# Mutating a nanobody against a Pedobacter tail-completion protein

The target is a tail-completion protein from Pedobacter.

Target sequence: MGTTTALSAQESIFNRLIAADVINTSSLTGGIFKNRRPKDSLKEDIVVRVFIMNAEQVQEGVINVNIHVPNLNLTNDSTQPDEDRLIRITDIVVSALKDYRGYDYWFTIKVPGMPYPDDNNWFSNIQVEFTTLLK

Starting nanobody, numbered sequentially along the chain: QVQLVESGGGLVQAGGSLRLSCAASGITLDDYDMGWYRQAPGKERELVAGIDDNGYSTYYADSVKGRFTISRDNAKNTVYLQMNSLKPEDTAVYYCAANPIDDVDTLYWGQGTQVTVSS

Backbone model:
């Protein structure tokens, strides 16, 4: 009997990013985390967490994969995104996920990266839709 | 006690608009991702729209993208769904749902509000 939850979908995405060696491939300064990254991190971090789900018989939902990159430290402006790092890491993560088929899930990249400001960093939001058909 | 109460449903002609509200009590929505779901007669409940706890990341099902807009007002502890260009296939009971960002196994549901779109 297969157990299917949003946590299992999150785990599958997390394990895929580890198996694809995203940390080394991207030269990520921080880590890959489920749910939350370390408070006040000044590093590049990837966060994998459940965004929304349908908890009926057919599980479907969205996993957010958020790539956090510290703001540029410009002379008179510390609010600007490091676009080169955001794009580079986003492309690596998207490439790791676009051909991935989990055991119990269909995964589809719904949003392949959308940047948002977040205090001392910007993050690129990748939305990965999951669907499971259980018997 | 956690309660989510939907309002704003009703009968509307095709092409019309409705705004749904979901008022929360017993929790503060600051730490919750919010979603709107719908269930048409004879169909399974489906995800319609979602908004993360900070309001930046939004999701829309393909069937409603460009027509529906989710928003939140954490000061009023309320989430909204603006539904424009309504079609008969949008007829359903609409449910609000709240999911703590740290506990994905906990999902709070409202009782639903009926939306009926006449041709």
């Amino acid at each position: 009997m297969g157990t299917t939850t949003a946590l299992s979908a999150q785990e599958s995405i997390f394990n895929r990013l580890i198996a694809a060696d995203v940390i080394n491939t991207s030269s990520l300064t921080g880590g890959i985390f489920k749910n939350r990254r370390p408070k006040d991190s000044l590093k590049e971090d990837i966060v994998v967490r459940v965004f929304i789900m349908n908890a009926e018989q057919v599980q479907e939902g969205v996993i957010n994969v958020n790539i956090h990159v510290p703001n540029l430290n410009l002379t008179n402006d510390s609010t600007q995104p490091d676009e080169d790092r955001l794009i580079r890491i986003t492309d690596i993560v998207v490439s790791a996920l676009k051909d991935y088929r989990g055991y119990d899930y269909w995964f589809t990249i719904k949003v392949p990266g959308m940047p948002y400001p977040d205090d001392n960093n910007w993050f690129s939001n990748i939305q990965v839709e999951f669907t499971t058909l259980l018997k | 006690q956690v309660q989510l109460v939907e309002s704003g449903g009703g009968l509307v002609q095709a092409g019309g608009s409705l705004r749904l509200s979901c008022a929360a009590s017993g929790i503060t929505l600051d730490d919750y991702d919010m979603g709107w779901y719908r269930q048409a007669p004879g169909k399974e409940r489906e995800l319609v729209a979602g908004i993360d706890d900070n309001g930046y990341s939004t999701y829309y099902a393909d069937s409603v993208k460009g027509r529906f807009t989710i928003s939140r007002d954490n000061a009023k502890n309320t989430v909204y769904l603006q539904m424009n260009s309504l079609k008969p296939e949008d007829t359903a009971v609409y449910y609000c749902a709240a999911n703590p960002i740290d506990d994905v196994d906990t999902l709070y549901w409202g009782q639903g509000t009926q939306v009926t779109v006449s041709s």

Every structure here is predicted, and each binding outcome is computed from the modelled interface rather than measured.

## Trial 1: Asn99→Gln

Asn99, in the binder's CDR3, only grazes target Phe51. Introducing Asn99→Gln leaves predicted affinity about unchanged. The longer amide reaches the backbone of target Phe51 and forms a hydrogen bond, which brings no clear gain by itself. The starting design remains the parent.

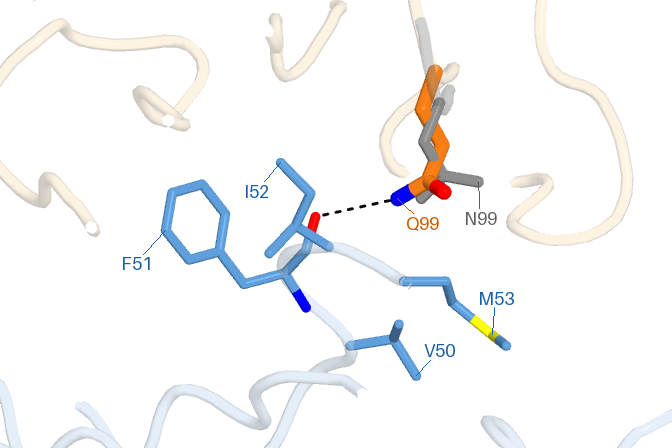
Asn99→Gln, with the old side chain in gray, the new one in orange and target Val50, Phe51, Ile52 and Met53 in blue. These views use one predicted model apiece and draw its polar contacts as dashes; the text follows the consensus of the predictions, so the two can differ.

## Trial 2: Ser57→Val

Ser57 in CDR2 hydrogen-bonds to target Asn125 and Gln127. In the model, Ser57→Val appears to boost binding, and the variant becomes the parent. Valine gives up those bonds and rests against target Phe51, Tyr116, Phe123 and Asn125. This largely aromatic patch probably suits a small hydrophobic group better than a hydroxyl.

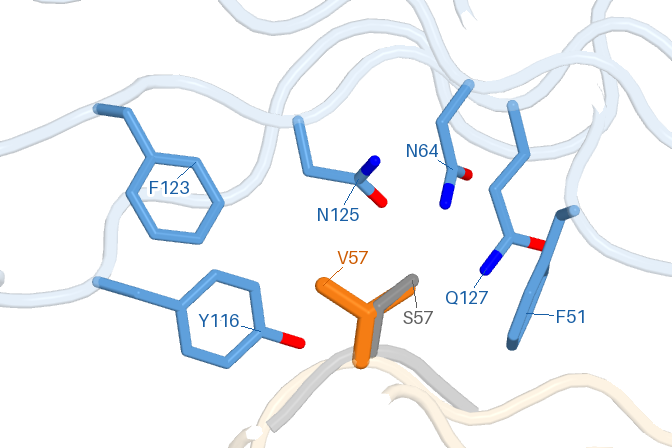
Ser57→Val among target Phe51, Tyr116, Phe123, Asn125 and Gln127.

## Trial 3: Val57→Asn/Thr58→Ile/Pro100→Asp

Binder Val57 occupies the aromatic patch, Thr58 bonds through its backbone to target Gln127, and CDR3 Pro100 has no stable partner. The sequence containing all three mutations is predicted to bind far more loosely and is dropped. No reliable pose emerges, so its contacts cannot be read. Making position 57 polar again may contribute, but the effects are not separable.

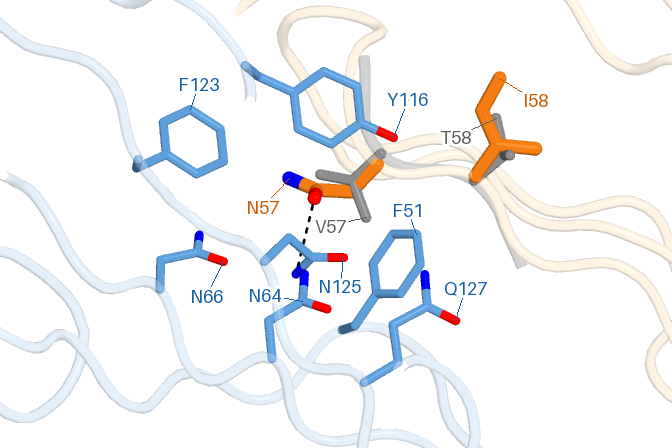
Val57→Asn and Thr58→Ile near target Phe51, Tyr116, Phe123 and Gln127.

## Trial 4: Gly50→Arg

Gly50 in CDR2 lies just within reach of target Phe51 and Ile52. Introducing Gly50→Arg has little effect on computed affinity, so the parent stands. Arginine lies against both residues and bonds to the Phe51 backbone. Other binder residues gain some packing, but Tyr59 loses its hydrogen bond to target Glu129 and Asp62 its salt bridge to target Lys110. Gains and losses may cancel.

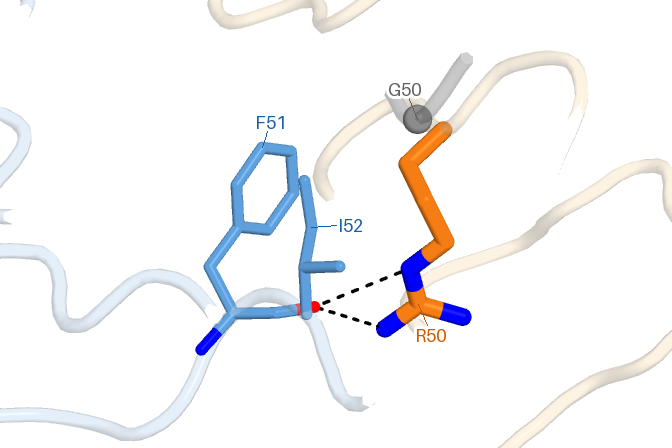
Gly50→Arg beside target Phe51 and Ile52.

## Trial 5: Asp102→Tyr/Asp105→Thr

In CDR3, Asp102 forms a salt bridge with target Arg36, and Asp105 hydrogen-bonds to target Thr3. By prediction, the double mutation appears neutral, and it is not kept. Tyr102 leans on Arg36, while Thr105 only brushes target Thr3 and Leu7. Either these polar contacts are worth little or the tyrosine's packing offsets their loss.

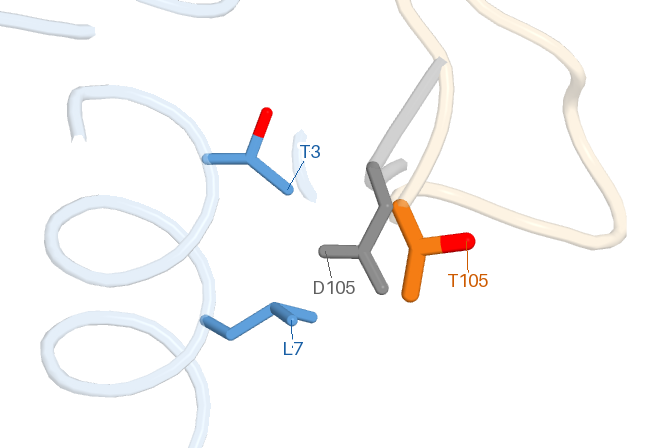
Asp105→Thr near target Thr3 and Leu7.

## Trial 6: Gly55→Val/Asn99→Gln/Val104→Pro

Gly55 in CDR2 makes no consistent contact. In CDR3, Asn99 skims target Phe51 and Met53, and Val104 sits against target Leu7 and Val50. The sequence containing these mutations is predicted to bind more tightly and becomes the parent.

Val55 meets target Phe123, and Pro104 keeps the old valine's partners. Gln99 bonds to the backbone of target Phe51 and Met53 and touches Ile52. Binder Asp105 also gains a bond to the backbone of target Ala6. Added hydrophobic contact and a stiffer CDR3 may both help, but no single mutation can be credited, and Gln99 alone is neutral in trial 1.

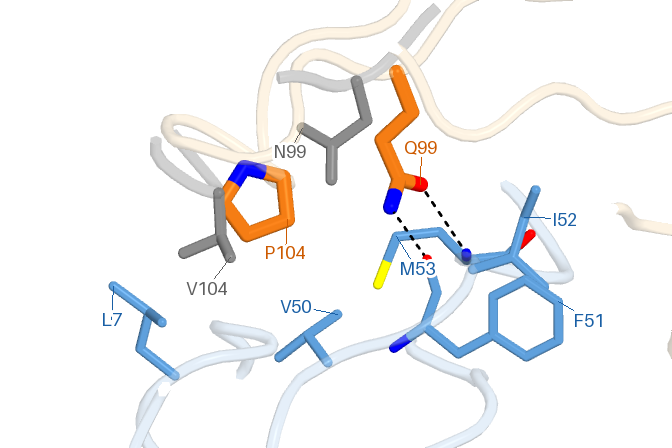
Val104→Pro and Asn99→Gln with target Leu7 and Val50 through Met53.

## Trial 7: Gln99→Thr

Binder Gln99 holds the target backbone at Phe51 and Met53. Introducing Gln99→Thr decreases predicted affinity, so glutamine stays. Threonine makes no lasting contact and is probably too short to reach the strand, suggesting that glutamine's reach matters in this parent.

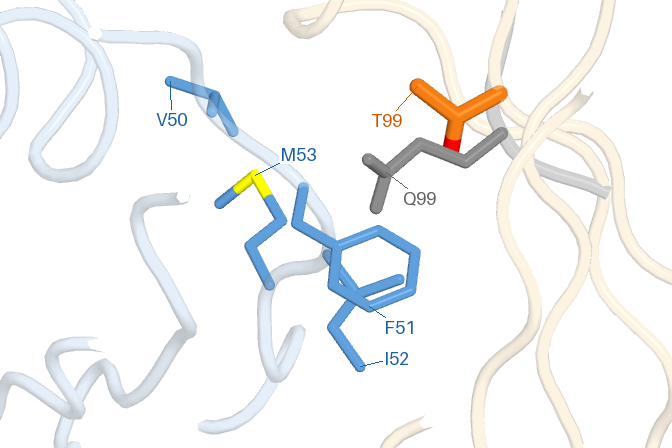
Gln99→Thr alongside target Val50 through Met53.

## Trial 8: Thr58→Tyr

Thr58 in CDR2 uses its backbone to bond to target Gln127. In the model, Thr58→Tyr appears to compromise binding severely, and it is discarded. The backbone bond survives and some packing is even added elsewhere, so the contacts do not explain the drop.

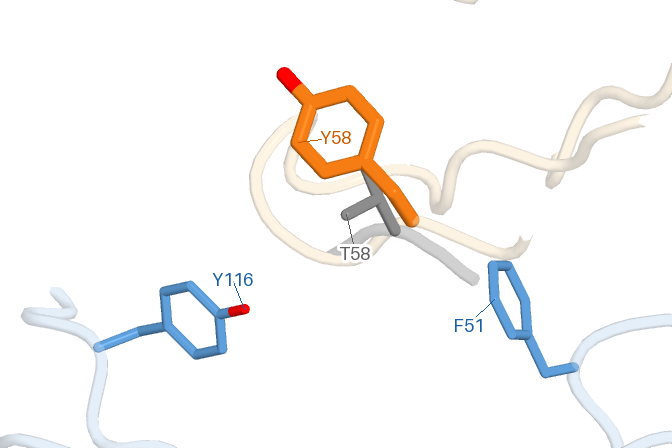
Thr58→Tyr with target Phe51 and Tyr116.

## Trial 9: Asp33→Trp

Asp33 in CDR1 forms a salt bridge with target Arg49. The sequence containing Asp33→Trp is expected to bind much more loosely, and the parent is retained. Tryptophan contacts target Phe51, while binder Asp52 pairs with target Arg49 and binder Asp31 with target Arg36. However, salt bridges to target Glu56 and Lys110 disappear, as does binder Gln99's bond to Phe51. The bulky ring may shift the wider interface.

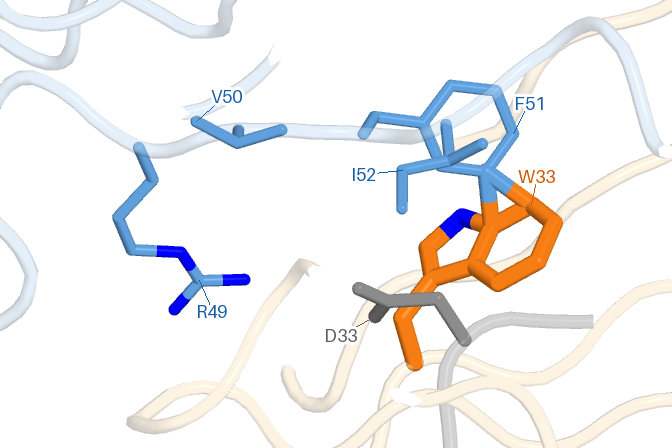
Asp33→Trp beside target Arg49 through Ile52.

## Trial 10: Asp52→Leu/Tyr59→Ile/Ile101→Glu

In CDR2, Asp52 touches target Phe51, while Tyr59 covers target Phe51 and Val62 and bonds to Glu129. CDR3 Ile101 grazes target Arg36 and Arg49. Introducing the three mutations sharply decreases computed affinity, and none is kept.

Leu52 now meets target Asn64, Ile59 keeps the packing without the hydrogen bond, and Glu101 pairs with target Arg36. The binder's framework residues Tyr37, Arg45 and Asp62 all lose polar contacts. These losses plausibly outweigh the new salt bridge.

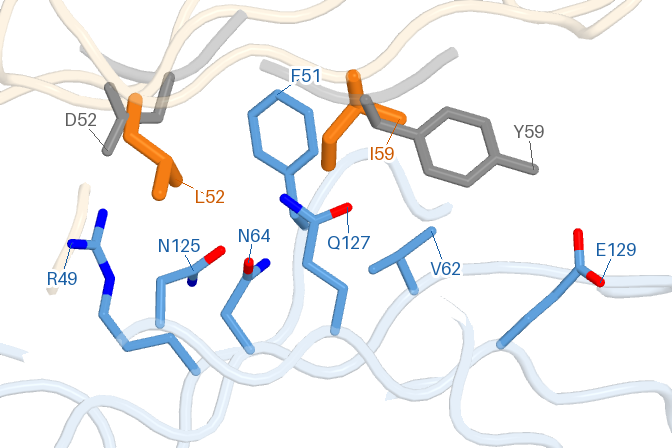
Tyr59→Ile and Asp52→Leu near target Phe51, Val62, Asn64 and Glu129.

## Trial 11: Gly35→Arg/Ile51→Leu/Asp52→Arg

CDR1 Gly35 lightly touches target Ile52. In CDR2, Ile51 skims target Phe51 and Asp52 rests against it. By prediction, the combination appears to weaken binding greatly, so the parent stands. The variant cannot be placed reliably on the target. Two arginines could crowd the interface or repel target Arg49, though this is conjecture.

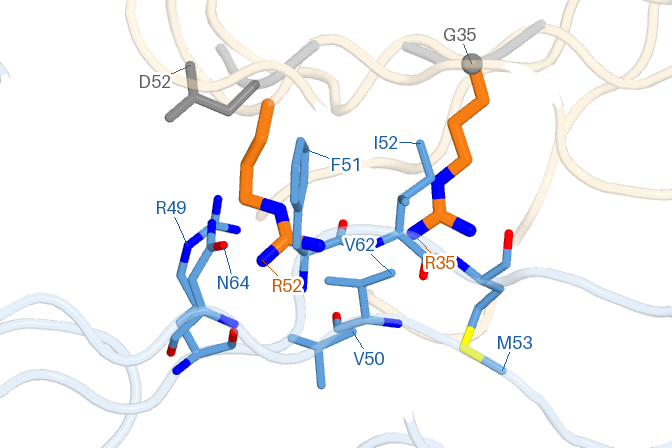
Asp52→Arg and Gly35→Arg, overlaid on the parent's pose, with target Arg49 through Met53, Val62 and Asn64.

## Trial 12: Asp33→Leu/Val55→Leu/Gln99→Met

Binder Asp33 pairs with target Arg49, Val55 touches target Phe123, and Gln99 bonds to the target strand's backbone. The sequence containing these mutations is predicted to bind far more loosely and is set aside. Leu33 contacts target Phe51, Leu55 finds no regular partner, and Met99 lies against target Val50 and Met53. Hydrophobic packing seems a poor exchange for the lost polar bonds, although each mutation's share is unknown.

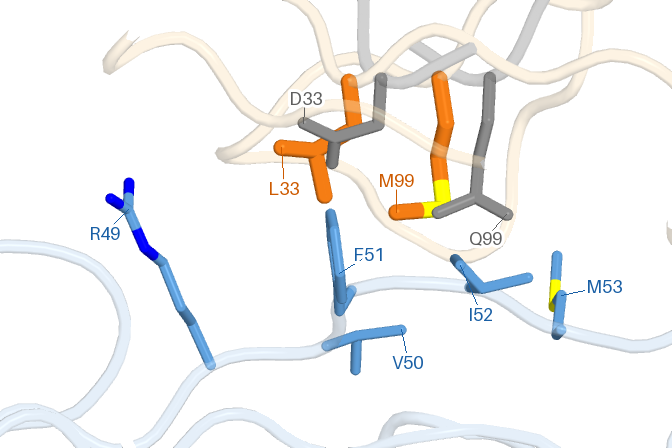
Gln99→Met and Asp33→Leu along target Arg49 through Met53.

## Trial 13: Asp33→His/Tyr59→Glu/Leu107→Tyr

Binder Asp33 pairs with target Arg49, Tyr59 engages target Phe51, Val62 and Glu129, and CDR3 Leu107 rests on target Met53. Introducing this set decreases modelled affinity, and the parent is retained.

His33 bonds to the backbone of target Val50, and Tyr107 to that of Met53. Glu59 forms a salt bridge with target Lys110, but binder Asp62 loses its own, and Gln99 loses its backbone bonds. The new contacts seem to displace existing ones.

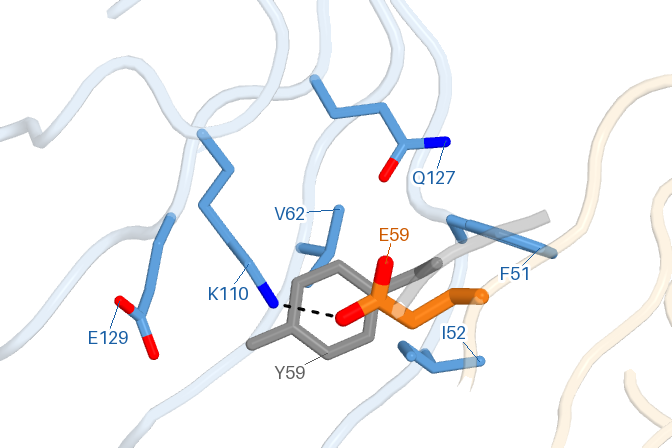
Tyr59→Glu near target Phe51, Ile52, Lys110 and Glu129.

## Trial 14: Tyr56→Asn/Leu107→Lys

CDR2 Tyr56 only brushes target Tyr116, and CDR3 Leu107 sits against target Met53. In the model, the pair appears to boost binding, and this variant becomes the parent. Asn56 and Lys107 keep much the same contacts. Binder Asp33 gains packing with target Phe51 and binder Tyr59 with target Ile52, while binder Arg45 loses its salt bridge to target Glu56. A subtle reseating is possible, but the contacts offer no clear explanation.

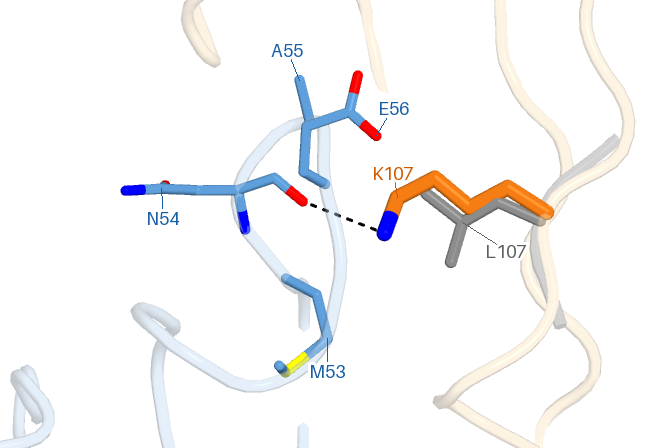
Leu107→Lys beside target Met53 through Glu56.

## Trial 15: Tyr59→Asp

Binder Tyr59 spans target Phe51, Ile52, Val62 and Lys110 and hydrogen-bonds to Glu129. The sequence containing Tyr59→Asp is predicted to bind more loosely, so tyrosine stays. Aspartate still touches Phe51 and forms a salt bridge with Lys110, but binder Asp62 loses that partner. As in trial 13, an acid here probably just swaps one salt bridge for another while giving up the ring's broader contact.

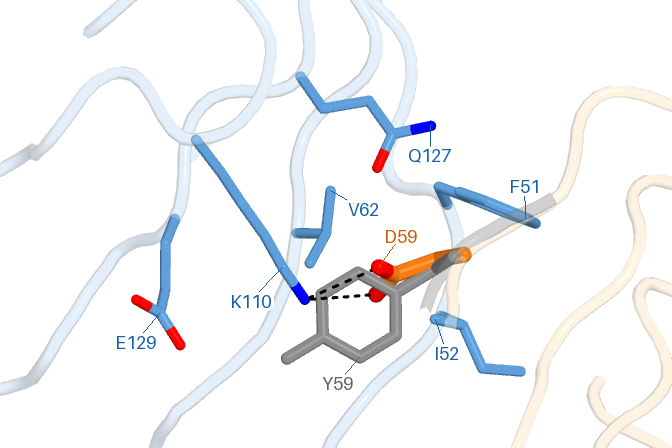
Tyr59→Asp among target Phe51, Ile52, Val62, Lys110 and Glu129.

## The resulting design

The best design comes from trial 14 and carries Gly55→Val/Tyr56→Asn/Ser57→Val/Asn99→Gln/Val104→Pro/Leu107→Lys. Its interface is confidently modelled, and its predicted binding is far better than that of the starting nanobody.

Final sequence: QVQLVESGGGLVQAGGSLRLSCAASGITLDDYDMGWYRQAPGKERELVAGIDDNVNVTYYADSVKGRFTISRDNAKNTVYLQMNSLKPEDTAVYYCAAQPIDDPDTKYWGQGTQVTVSS

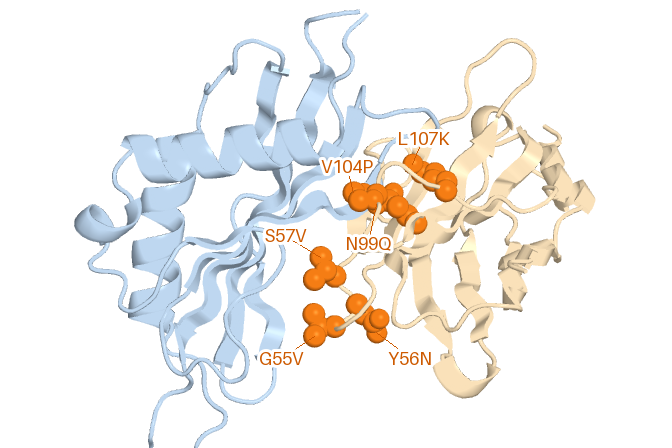
The whole final complex, with the target in pale blue, the binder in pale orange and side chains that differ from the start as orange spheres.

## What this target wants

The predictions favor a binder that covers the target strand from Arg49 to Met53 with both polar bonds and packing. They prefer aspartate at binder position 33, which joins Asp53 in pairing with target Arg49. At position 99 they favor glutamine, long enough to reach the strand's backbone, though its value shows only alongside other mutations. Framework Tyr37 and Leu47 also contact this strand, as do CDR3 Pro104 and Lys107, whose separate contributions are untested.

In CDR2, the models favor compact hydrophobic side chains against target Tyr116 and Phe123, most clearly Val57 and possibly Val55. They also favor keeping Tyr59 for its ring and hydroxyl, leaving target Lys110 to pair with binder Asp62.

The predictions argue against tryptophan at binder position 33, tyrosine at 58, an acid at 59 and threonine at 99. Combinations that replace binder Asp52 also fare poorly. A new hydrogen bond or salt bridge is not expected to help much when it displaces one the binder already makes.